# Reading an antibody interface on NADH-quinone oxidoreductase

How does an antibody grip a surface where oily side chains lie beside charged ones? Covering the first is favorable, but burying the second without a partner is costly. That is the problem posed by this site on NADH-quinone oxidoreductase from Acidobacteriota. All structures and outcomes here come from a predictive model, not from measurement, and real binding may differ.

Target sequence: MTAVDRFPVEPRFELNYHLLSIPHRARLRLKVRVGGSDPVVDSLNAVWPAANWHEREIFDLFGVRFEGHPDLRRILMPEDWEGHPLRKDYPVEGFR

Starting antibody Fv: VH: QVQLQQSGSELVRPGASVKLSCKASGYTFTDHYIHWVKQRPGQGLEWIGTIRPRYNFIYYDEKFKNKATLTVDTSSSTAFMQLSSLTSEDSAVYFCTRVAMDDYTGMSFDYWGQGTLVTVSA VL: QAVVTQESALTTSPGETVTLTCRSSTGAVTDRNYANWVQEKPDHFFTGLIGDANYRIPGVPARFSGSLIGHKAALTITGAQTEDESVYFCALLHSPRWVFGGGTKLTVL

This is the structural model for those sequences.
Amino acid sequence: MTAVDRFPVEPRFELNYHLLSIPHRARLRLKVRVGGSDPVVDSLNAVWPAANWHEREIFDLFGVRFEGHPDLRRILMPEDWEGHPLRKDYPVEGFR
Amino acid sequence: QVQLQQSGSELVRPGASVKLSCKASGYTFTDHYIHWVKQRPGQGLEWIGTIRPRYNFIYYDEKFKNKATLTVDTSSSTAFMQLSSLTSEDSAVYFCTRVAMDDYTGMSFDYWGQGTLVTVSA
Amino acid sequence: QAVVTQESALTTSPGETVTLTCRSSTGAVTDRNYANWVQEKPDHFFTGLIGDANYRIPGVPARFSGSLIGHKAALTITGAQTEDESVYFCALLHSPRWVFGGGTKLTVL
């Protein structure tokens, strides 16, 4: 699972899911586009446990929220850190 | 079999720069963080910074943000650290290490390079 | 500036249980610090043991376990072996930076 910030294009965020079915010998790539003004999408944690840490990383660094995630917190940046460092409009020196 | 192979020891003069390499193999290089750590004799370990190759996200400890520059070359699965304006305080062994973040290992420093000795001598 | 403190040295015997601790100067160690334990063997040979406070890295012997006890991170070796004689470092995330402890020299006699 990965994210792209498409700023200034809307829908701003693109999430990429790479799914593998070994029983069916199938690969599926899902692209989900999320608007920038209130970026939110449903969590896949309940059905895809590997998504848990990827969703936390994406929340922390891009600011996309995942509804239903059991523990959606910033993991690399402090909880009170202003902004999301991987957003294309994030200042070079941060919000200082 | 995950491996982080670091470049060989360096003997350099004060004021020079050096670029250390860390070649990753046995996993998808863009899937995990590479962190850099400094070890001086009797000083323990100091965290230098992190790079996320997929996103080119980089963060430095305050002590190193004007000393170290982290880069990656994804085509060669290699991370680099450049150290600038070298002084005797920079004489140390430098490690690259992988930090995994997943439901099976948590956030963990799971594999380490063998270290690169840098000696700064007048 | 957070300081992470470990016992400088501990001695144990083969078959005994020993616990190493890791304390932060800023307060209790919690799940937000993602405590790690790393083993250094001679000639700068580092291996990861524990991530995320209690998660044993694959391939690490089952006698190693991690926990959060009494506001500290702890590494417990249940049934110590002579090859466990090493230096053990803890690392704590004090977002956005990591801080390593000074290391514990474990002697197994």

Antibody residues carry HC for the heavy chain or LC for the light chain, and all other residues belong to the target. Numbering runs sequentially along each chain. Each mutant is made from, and compared with, the best design so far.

## HC CDR-H1 and the third loops

Q: What follows from H to Y at HC position 32, in CDR-H1?

A: Predicted affinity is about the same. Neither ring keeps steady contact with the target, which probably explains the indifference. The starting design stays.

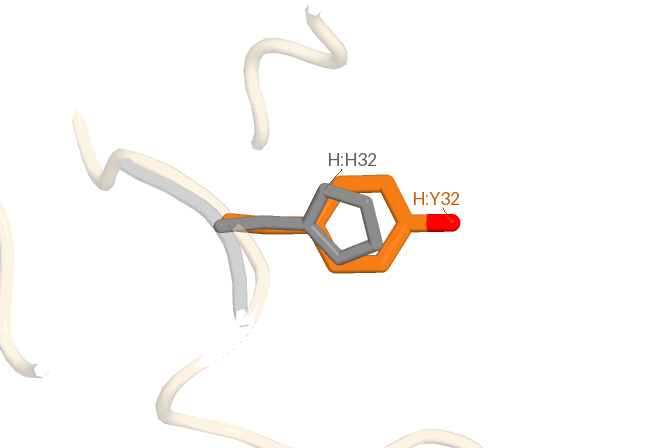
H to Y at HC position 32, with the old side chain gray and the new one orange; target residues, blue in these close-ups, are too distant to appear. Throughout, dashed lines are the polar contacts of just the one model drawn; the text follows the consensus of the predictions, so the two can differ.

Q: What about A to S at HC position 100, in CDR-H3, together with P to M at LC position 96, in CDR-L3?

A: This mutant is expected to be a much weaker binder and is dropped. HC position 100 has no steady target contact either way. LC P96 rests against M77 and P78, and methionine keeps both while reaching L76. The contacts do not explain the loss. Proline's rigidity may matter, but the two replacements cannot be separated here.

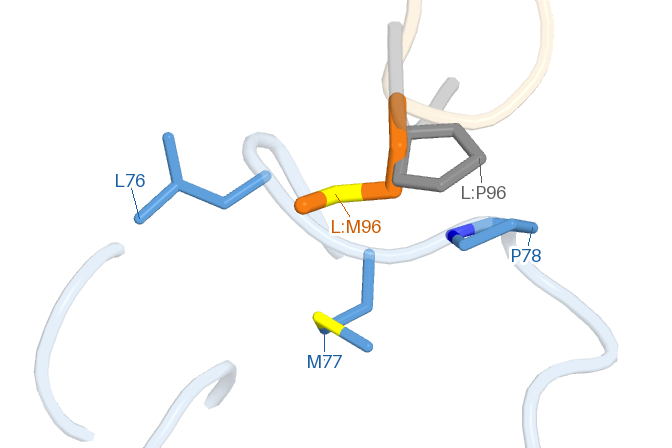
P to M at LC position 96, beside target L76, M77 and P78.

Q: And P to V at LC position 96, alone?

A: Predicted binding is weaker, so proline stays. Valine also touches L76, M77 and P78, but LC S95 loses P78, and HC F57 shifts from L86 toward L76 and M77. Proline restricts its own backbone, so a reasonable inference is that it holds a loop shape that neither valine nor methionine preserves.

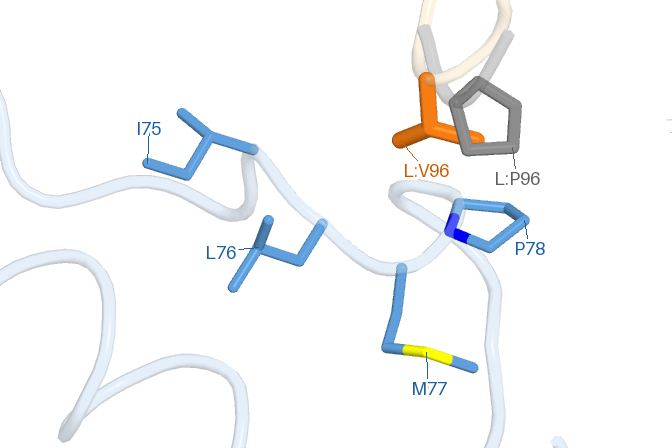
P to V at LC position 96, with the old binder laid onto the new pose, near target I75, L76, M77 and P78.

## HC CDR-H2 and the target's N-terminus

Q: How does R to V at HC position 54 fare?

A: Predicted affinity is higher, and this becomes the best design so far. The arginine lies against T2 with no salt bridge to the target. Valine only grazes T2, but neighboring HC Y55 now settles against T2 and A3, and LC Y34 gains a hydrogen bond to R56. Removing a long, charged side chain may let its neighbor seat better.

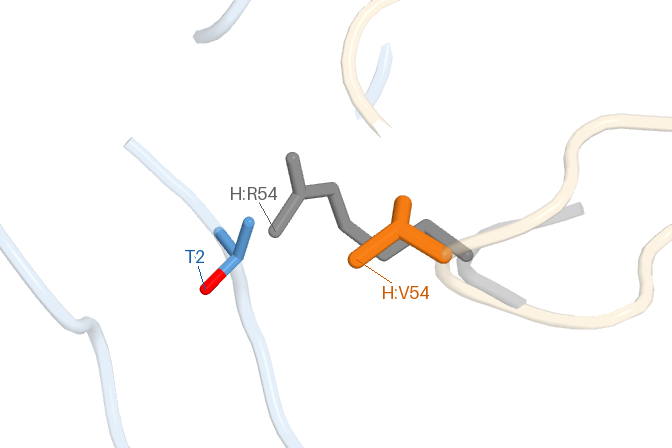
R to V at HC position 54, next to target T2.

Q: What happens with Y to F at HC position 55?

A: The replacement is expected to reduce affinity and is not kept. Tyrosine contacts T2, A3, F62 and L86 and hydrogen-bonds to the backbone of A3. Phenylalanine keeps most of the packing and touches E57, but loses A3 and the hydrogen bond. The two differ only by a hydroxyl, which suggests that this group anchors the ring.

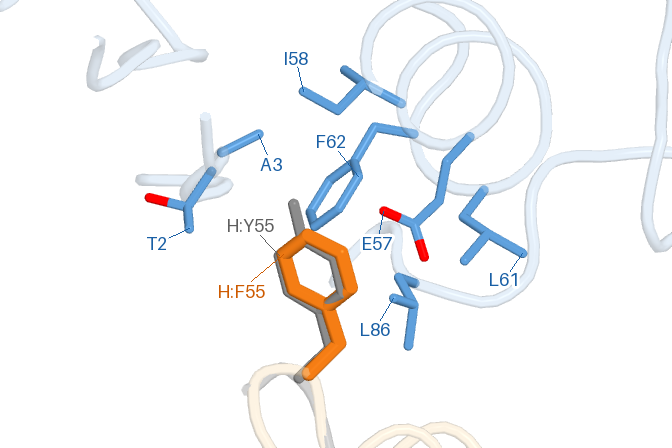
Y to F at HC position 55, among target T2, A3, E57, F62 and L86.

## Around target W53 and E57

Q: In CDR-H3, what comes of M to F at HC position 101 with D to M at HC position 103?

A: Predicted binding is stronger, and both replacements are carried forward. HC M101 touches W53 and E57, whereas phenylalanine also spans I75 and L76. HC D103 only brushes W53, whereas methionine lies against N52 and W53. Better nonpolar coverage around the tryptophan plausibly outweighs the lost salt bridge between LC D31 and R73, though neither replacement can claim the gain alone.

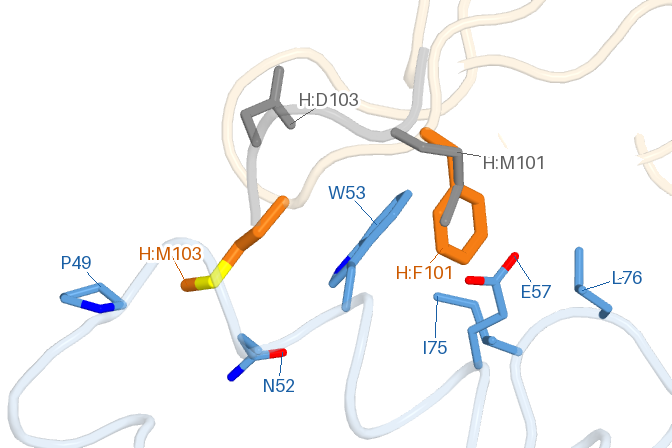
M to F at HC position 101 and D to M at HC position 103, around target N52, W53, E57, I75 and L76.

Q: Suppose F to Y at HC position 57, in CDR-H2, comes with F to I at HC position 101?

A: By the model, this mutant is less likely to bind, so both phenylalanines stay. HC F57 sits against L61, P85 and L86, and tyrosine trades P85 for M77. Isoleucine at HC position 101 keeps only W53, giving up E57, I75 and L76. That shorter reach is a plausible cause, but a hydroxyl in nonpolar surroundings could also contribute.

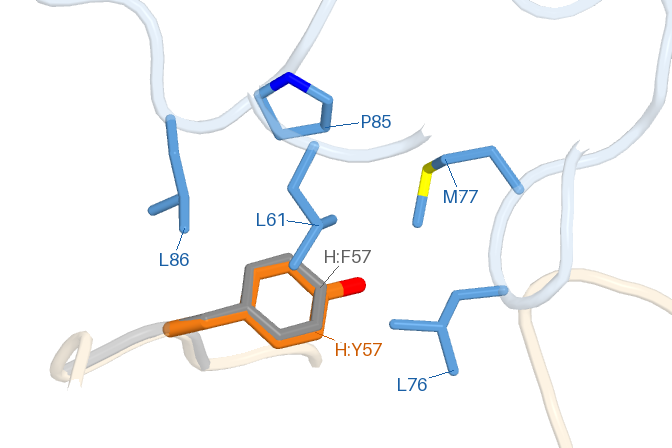
F to Y at HC position 57, near target L61, M77, P85 and L86.

Q: What does Y to L at HC position 33, in CDR-H1, do?

A: Predicted affinity is lower, and tyrosine is retained. Leucine still touches L76 but cannot supply tyrosine's hydrogen bond to E57. HC F57 also slips off P85 and L86. The acidic E57 probably benefits from a donor here.

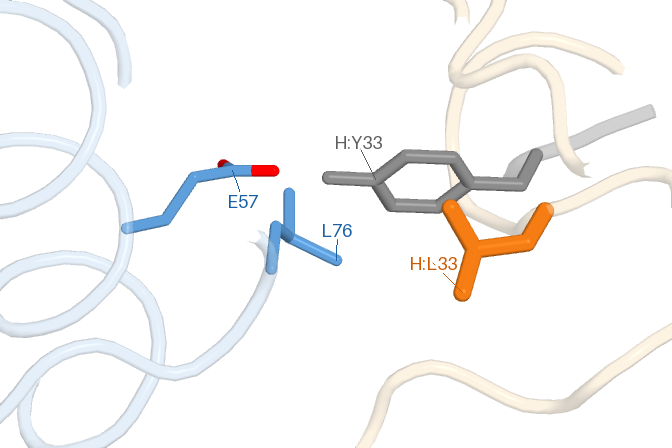
Y to L at HC position 33, beside target E57 and L76.

## Across the second loops

Q: Does A to T at LC position 53, in CDR-L2, matter?

A: Predicted binding is essentially unchanged. Neither residue makes steady contact with the target, so the added hydroxyl and methyl have no evident partner there. Alanine stays.

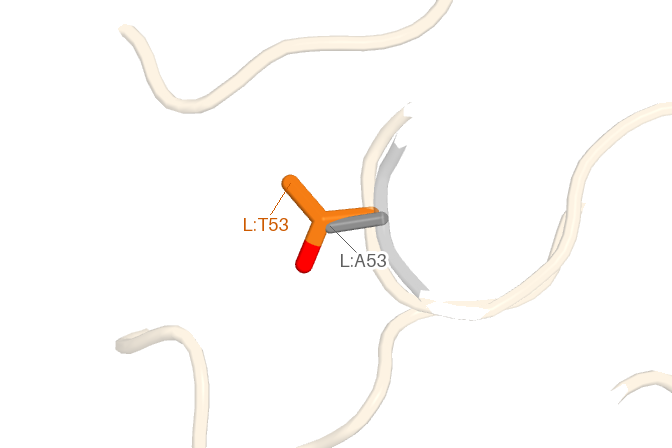
A to T at LC position 53, with no target residue near enough to draw.

Q: What of R to Q at HC position 52 combined with Y to F at HC position 55?

A: The pair is expected to reduce affinity and is set aside. HC R52 forms a salt bridge with E57, which neutral glutamine scarcely reaches. HC F55 keeps the tyrosine's packing but again lacks the hydrogen bond to A3. Since that replacement lowers predicted affinity by itself, the cost of losing the salt bridge remains uncertain.

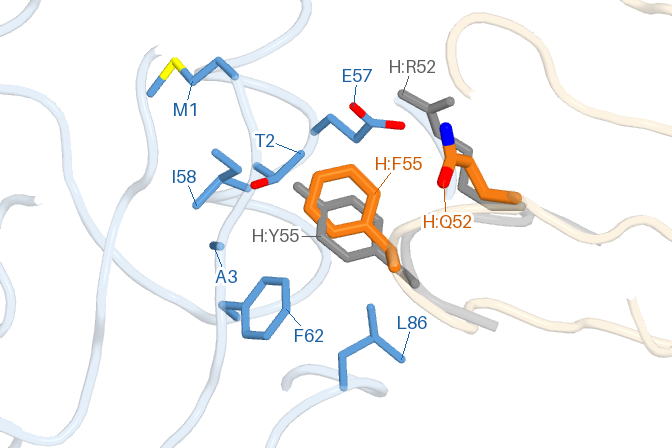
R to Q at HC position 52 and Y to F at HC position 55, near target T2, A3, E57, F62 and L86.

## The rim of the HC surface

Q: What is the effect of T to V at HC position 105, in CDR-H3?

A: Affinity is expected to stay about level, and threonine remains. Swapping a hydroxyl for a methyl preserves the shape, and neither side chain steadily touches the target.

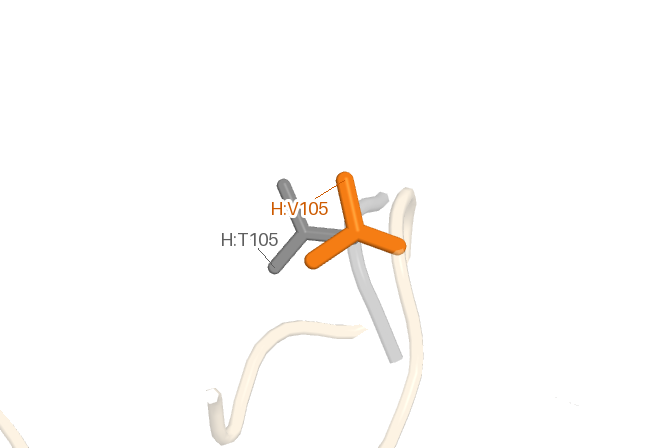
T to V at HC position 105, with no target residue within drawing range.

Q: How about Y to I at HC position 59, in CDR-H2, plus Y to H at HC position 104, in CDR-H3?

A: The model finds this mutant about as likely to bind, and it is not adopted. HC Y59's contact with M77 disappears, as does HC Y104's faint touch on P49 and A50. Elsewhere, LC D31 regains its salt bridge with R73, while HC M103 loses N52. Either these tyrosines contribute little, or the changes offset one another.

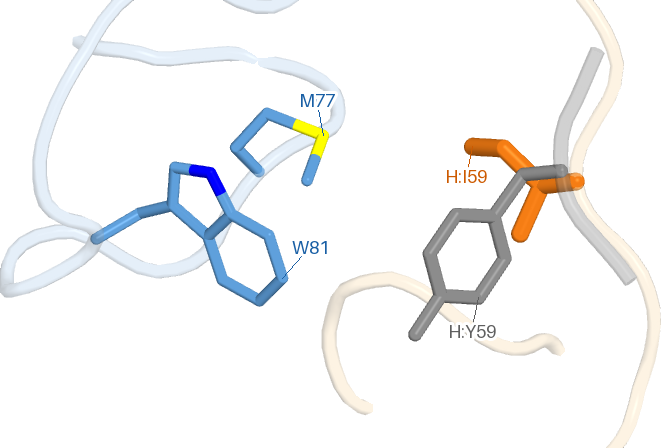
Y to I at HC position 59, near target M77 and W81.

## The target loop from I75 to E79, and its neighbors

Q: What results from L to F at LC position 93, in CDR-L3?

A: This replacement is expected to enhance affinity and joins the best design so far. Leucine hardly reaches I75, whereas phenylalanine presses against L76, and HC F57 picks up M77. The larger ring probably fills space beside this nonpolar stretch.

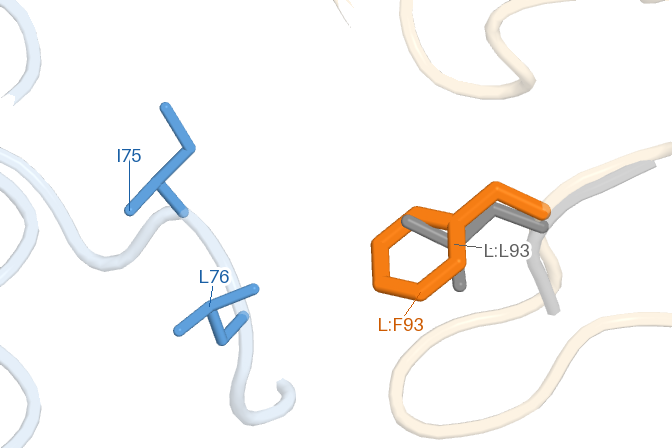
L to F at LC position 93, beside target I75 and L76.

Q: What if F to P at HC position 101 accompanies Y to L at LC position 34, in CDR-L1?

A: Predicted binding is weaker, and neither is kept. Proline, like isoleucine earlier, holds on to W53 but loses E57, I75 and L76. LC Y34 also lies against W53, and leucine makes no steady contact. Either lost ring could account for the result.

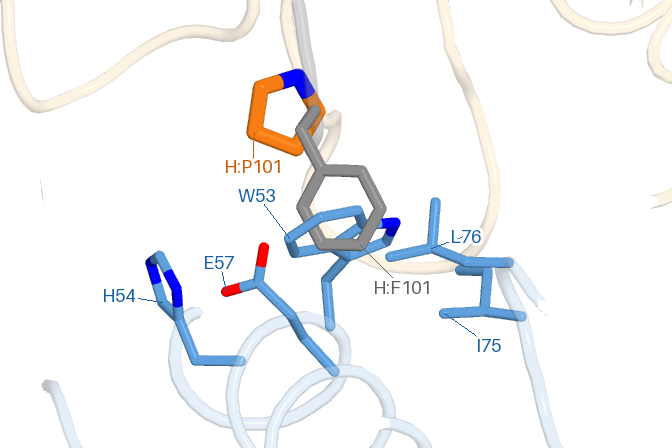
F to P at HC position 101, facing target W53, E57, I75 and L76.

Q: And R to S at HC position 52 with Y to G at LC position 34?

A: The mutant is expected to be a weaker binder and is discarded. Serine gives up the salt bridge to E57, and glycine has no side chain to lay against W53. Both losses are plausible causes, but neither position is tested alone.

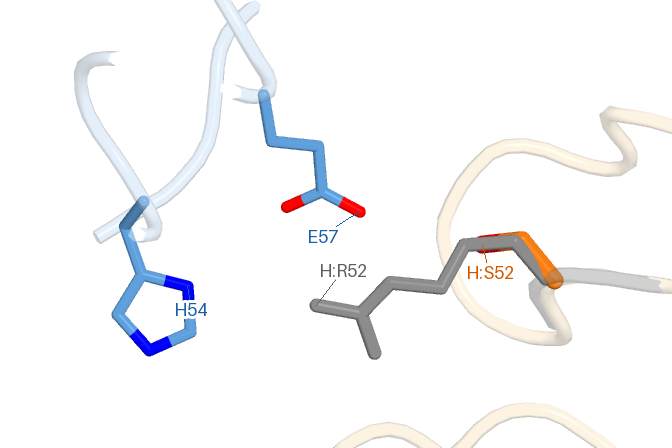
R to S at HC position 52, near target H54 and E57.

Q: How does Y to W at HC position 33 fare alongside S to Y at LC position 95, in CDR-L3?

A: Predicted affinity is far lower, so both are rejected. Tryptophan preserves the hydrogen bond to E57 and the contact with L76. In the best design so far, LC S95 touches P78 and hydrogen-bonds to the backbone of L76 and M77. Tyrosine spreads across L76, M77, P78 and W81 but forfeits those bonds, and HC F101 loses L76. Crowding from either larger ring may add to the cost.

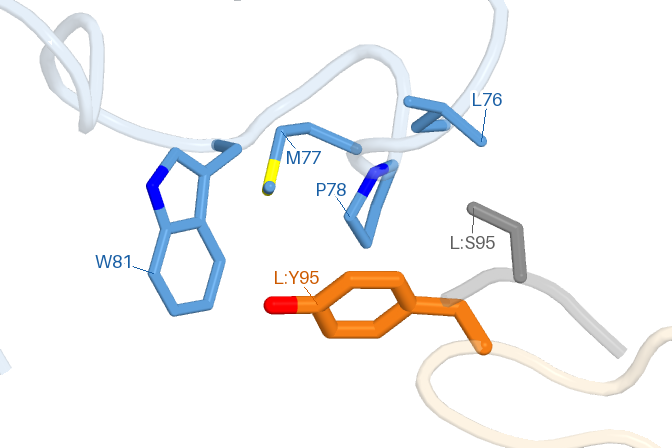
S to Y at LC position 95, against target L76, M77, P78 and W81.

Q: What does S to L at LC position 95 do alone?

A: By the model, binding is less likely, and serine stays. Leucine touches I75, L76, M77 and E79 but loses the backbone hydrogen bonds. HC F101 and LC F93 both lose L76, and the salt bridge from LC R32 to E79 breaks. As with tyrosine, broader packing seems a poor exchange for a small, well-placed hydroxyl.

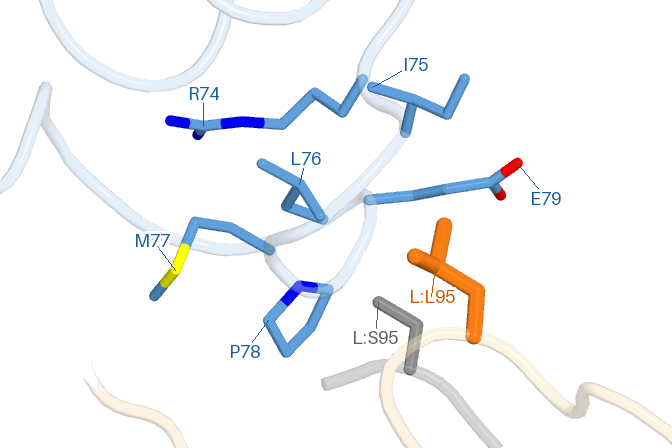
S to L at LC position 95, along target I75, L76, M77, P78 and E79.

Q: What follows from Y to H at HC position 59?

A: Predicted affinity holds about steady, and tyrosine stays. It rests on M77, while histidine only skims M77 and W81. Together with the isoleucine mutant, this suggests a dispensable contact.

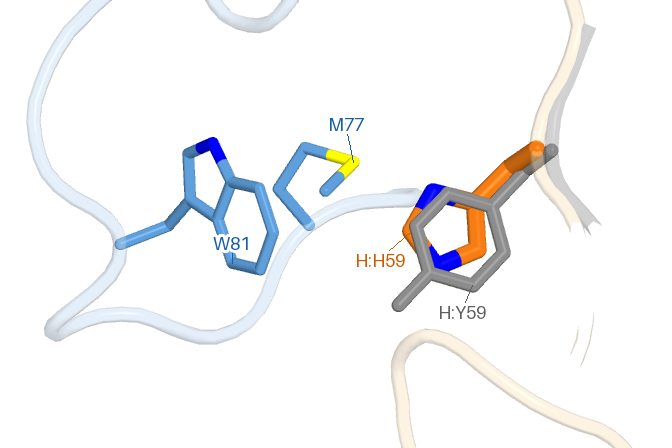
Y to H at HC position 59, near target M77 and W81.

## The whole interface

The best design overall carries R to V at HC position 54, M to F at HC position 101, D to M at HC position 103 and L to F at LC position 93. Its predicted binding is much stronger than the starting design's, and the model is confident in its interface.

Final antibody Fv: VH: QVQLQQSGSELVRPGASVKLSCKASGYTFTDHYIHWVKQRPGQGLEWIGTIRPVYNFIYYDEKFKNKATLTVDTSSSTAFMQLSSLTSEDSAVYFCTRVAFDMYTGMSFDYWGQGTLVTVSA VL: QAVVTQESALTTSPGETVTLTCRSSTGAVTDRNYANWVQEKPDHFFTGLIGDANYRIPGVPARFSGSLIGHKAALTITGAQTEDESVYFCALFHSPRWVFGGGTKLTVL

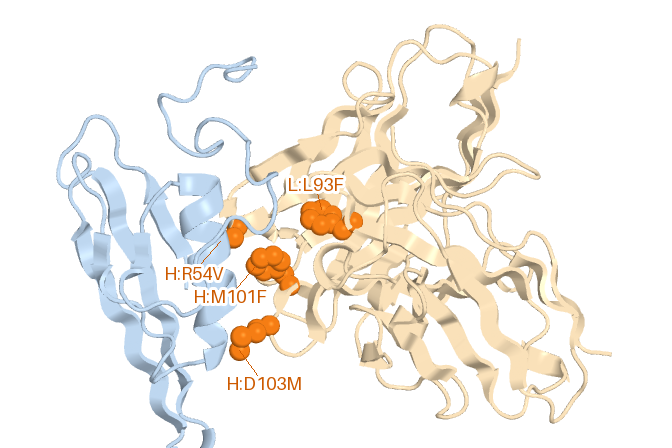
The final complex, with the target pale blue, the binder pale orange and the side chains that differ from the start as orange spheres.

The predictions favor broad nonpolar coverage of W53, I75 and L76, supplied by HC F101, HC M103 and LC F93, with LC Y34 alongside. HC F57 covers L61, P85 and L86, and valine is preferred to arginine at HC position 54. Evidence for HC positions 57, 101 and 103 and LC position 34 comes only from paired replacements.

They also favor precisely placed polar groups: HC Y55 for the backbone of A3, LC S95 for the backbone of L76 and M77, and HC Y33 and probably HC R52 for E57. Proline is preferred at LC position 96, while HC positions 32, 59 and 105 and LC position 53 tolerate the replacements tried.

By the model, the things to avoid are shrinking the rings around W53, leaving E57 short of partners, replacing LC P96, and trading backbone hydrogen bonds for bulk.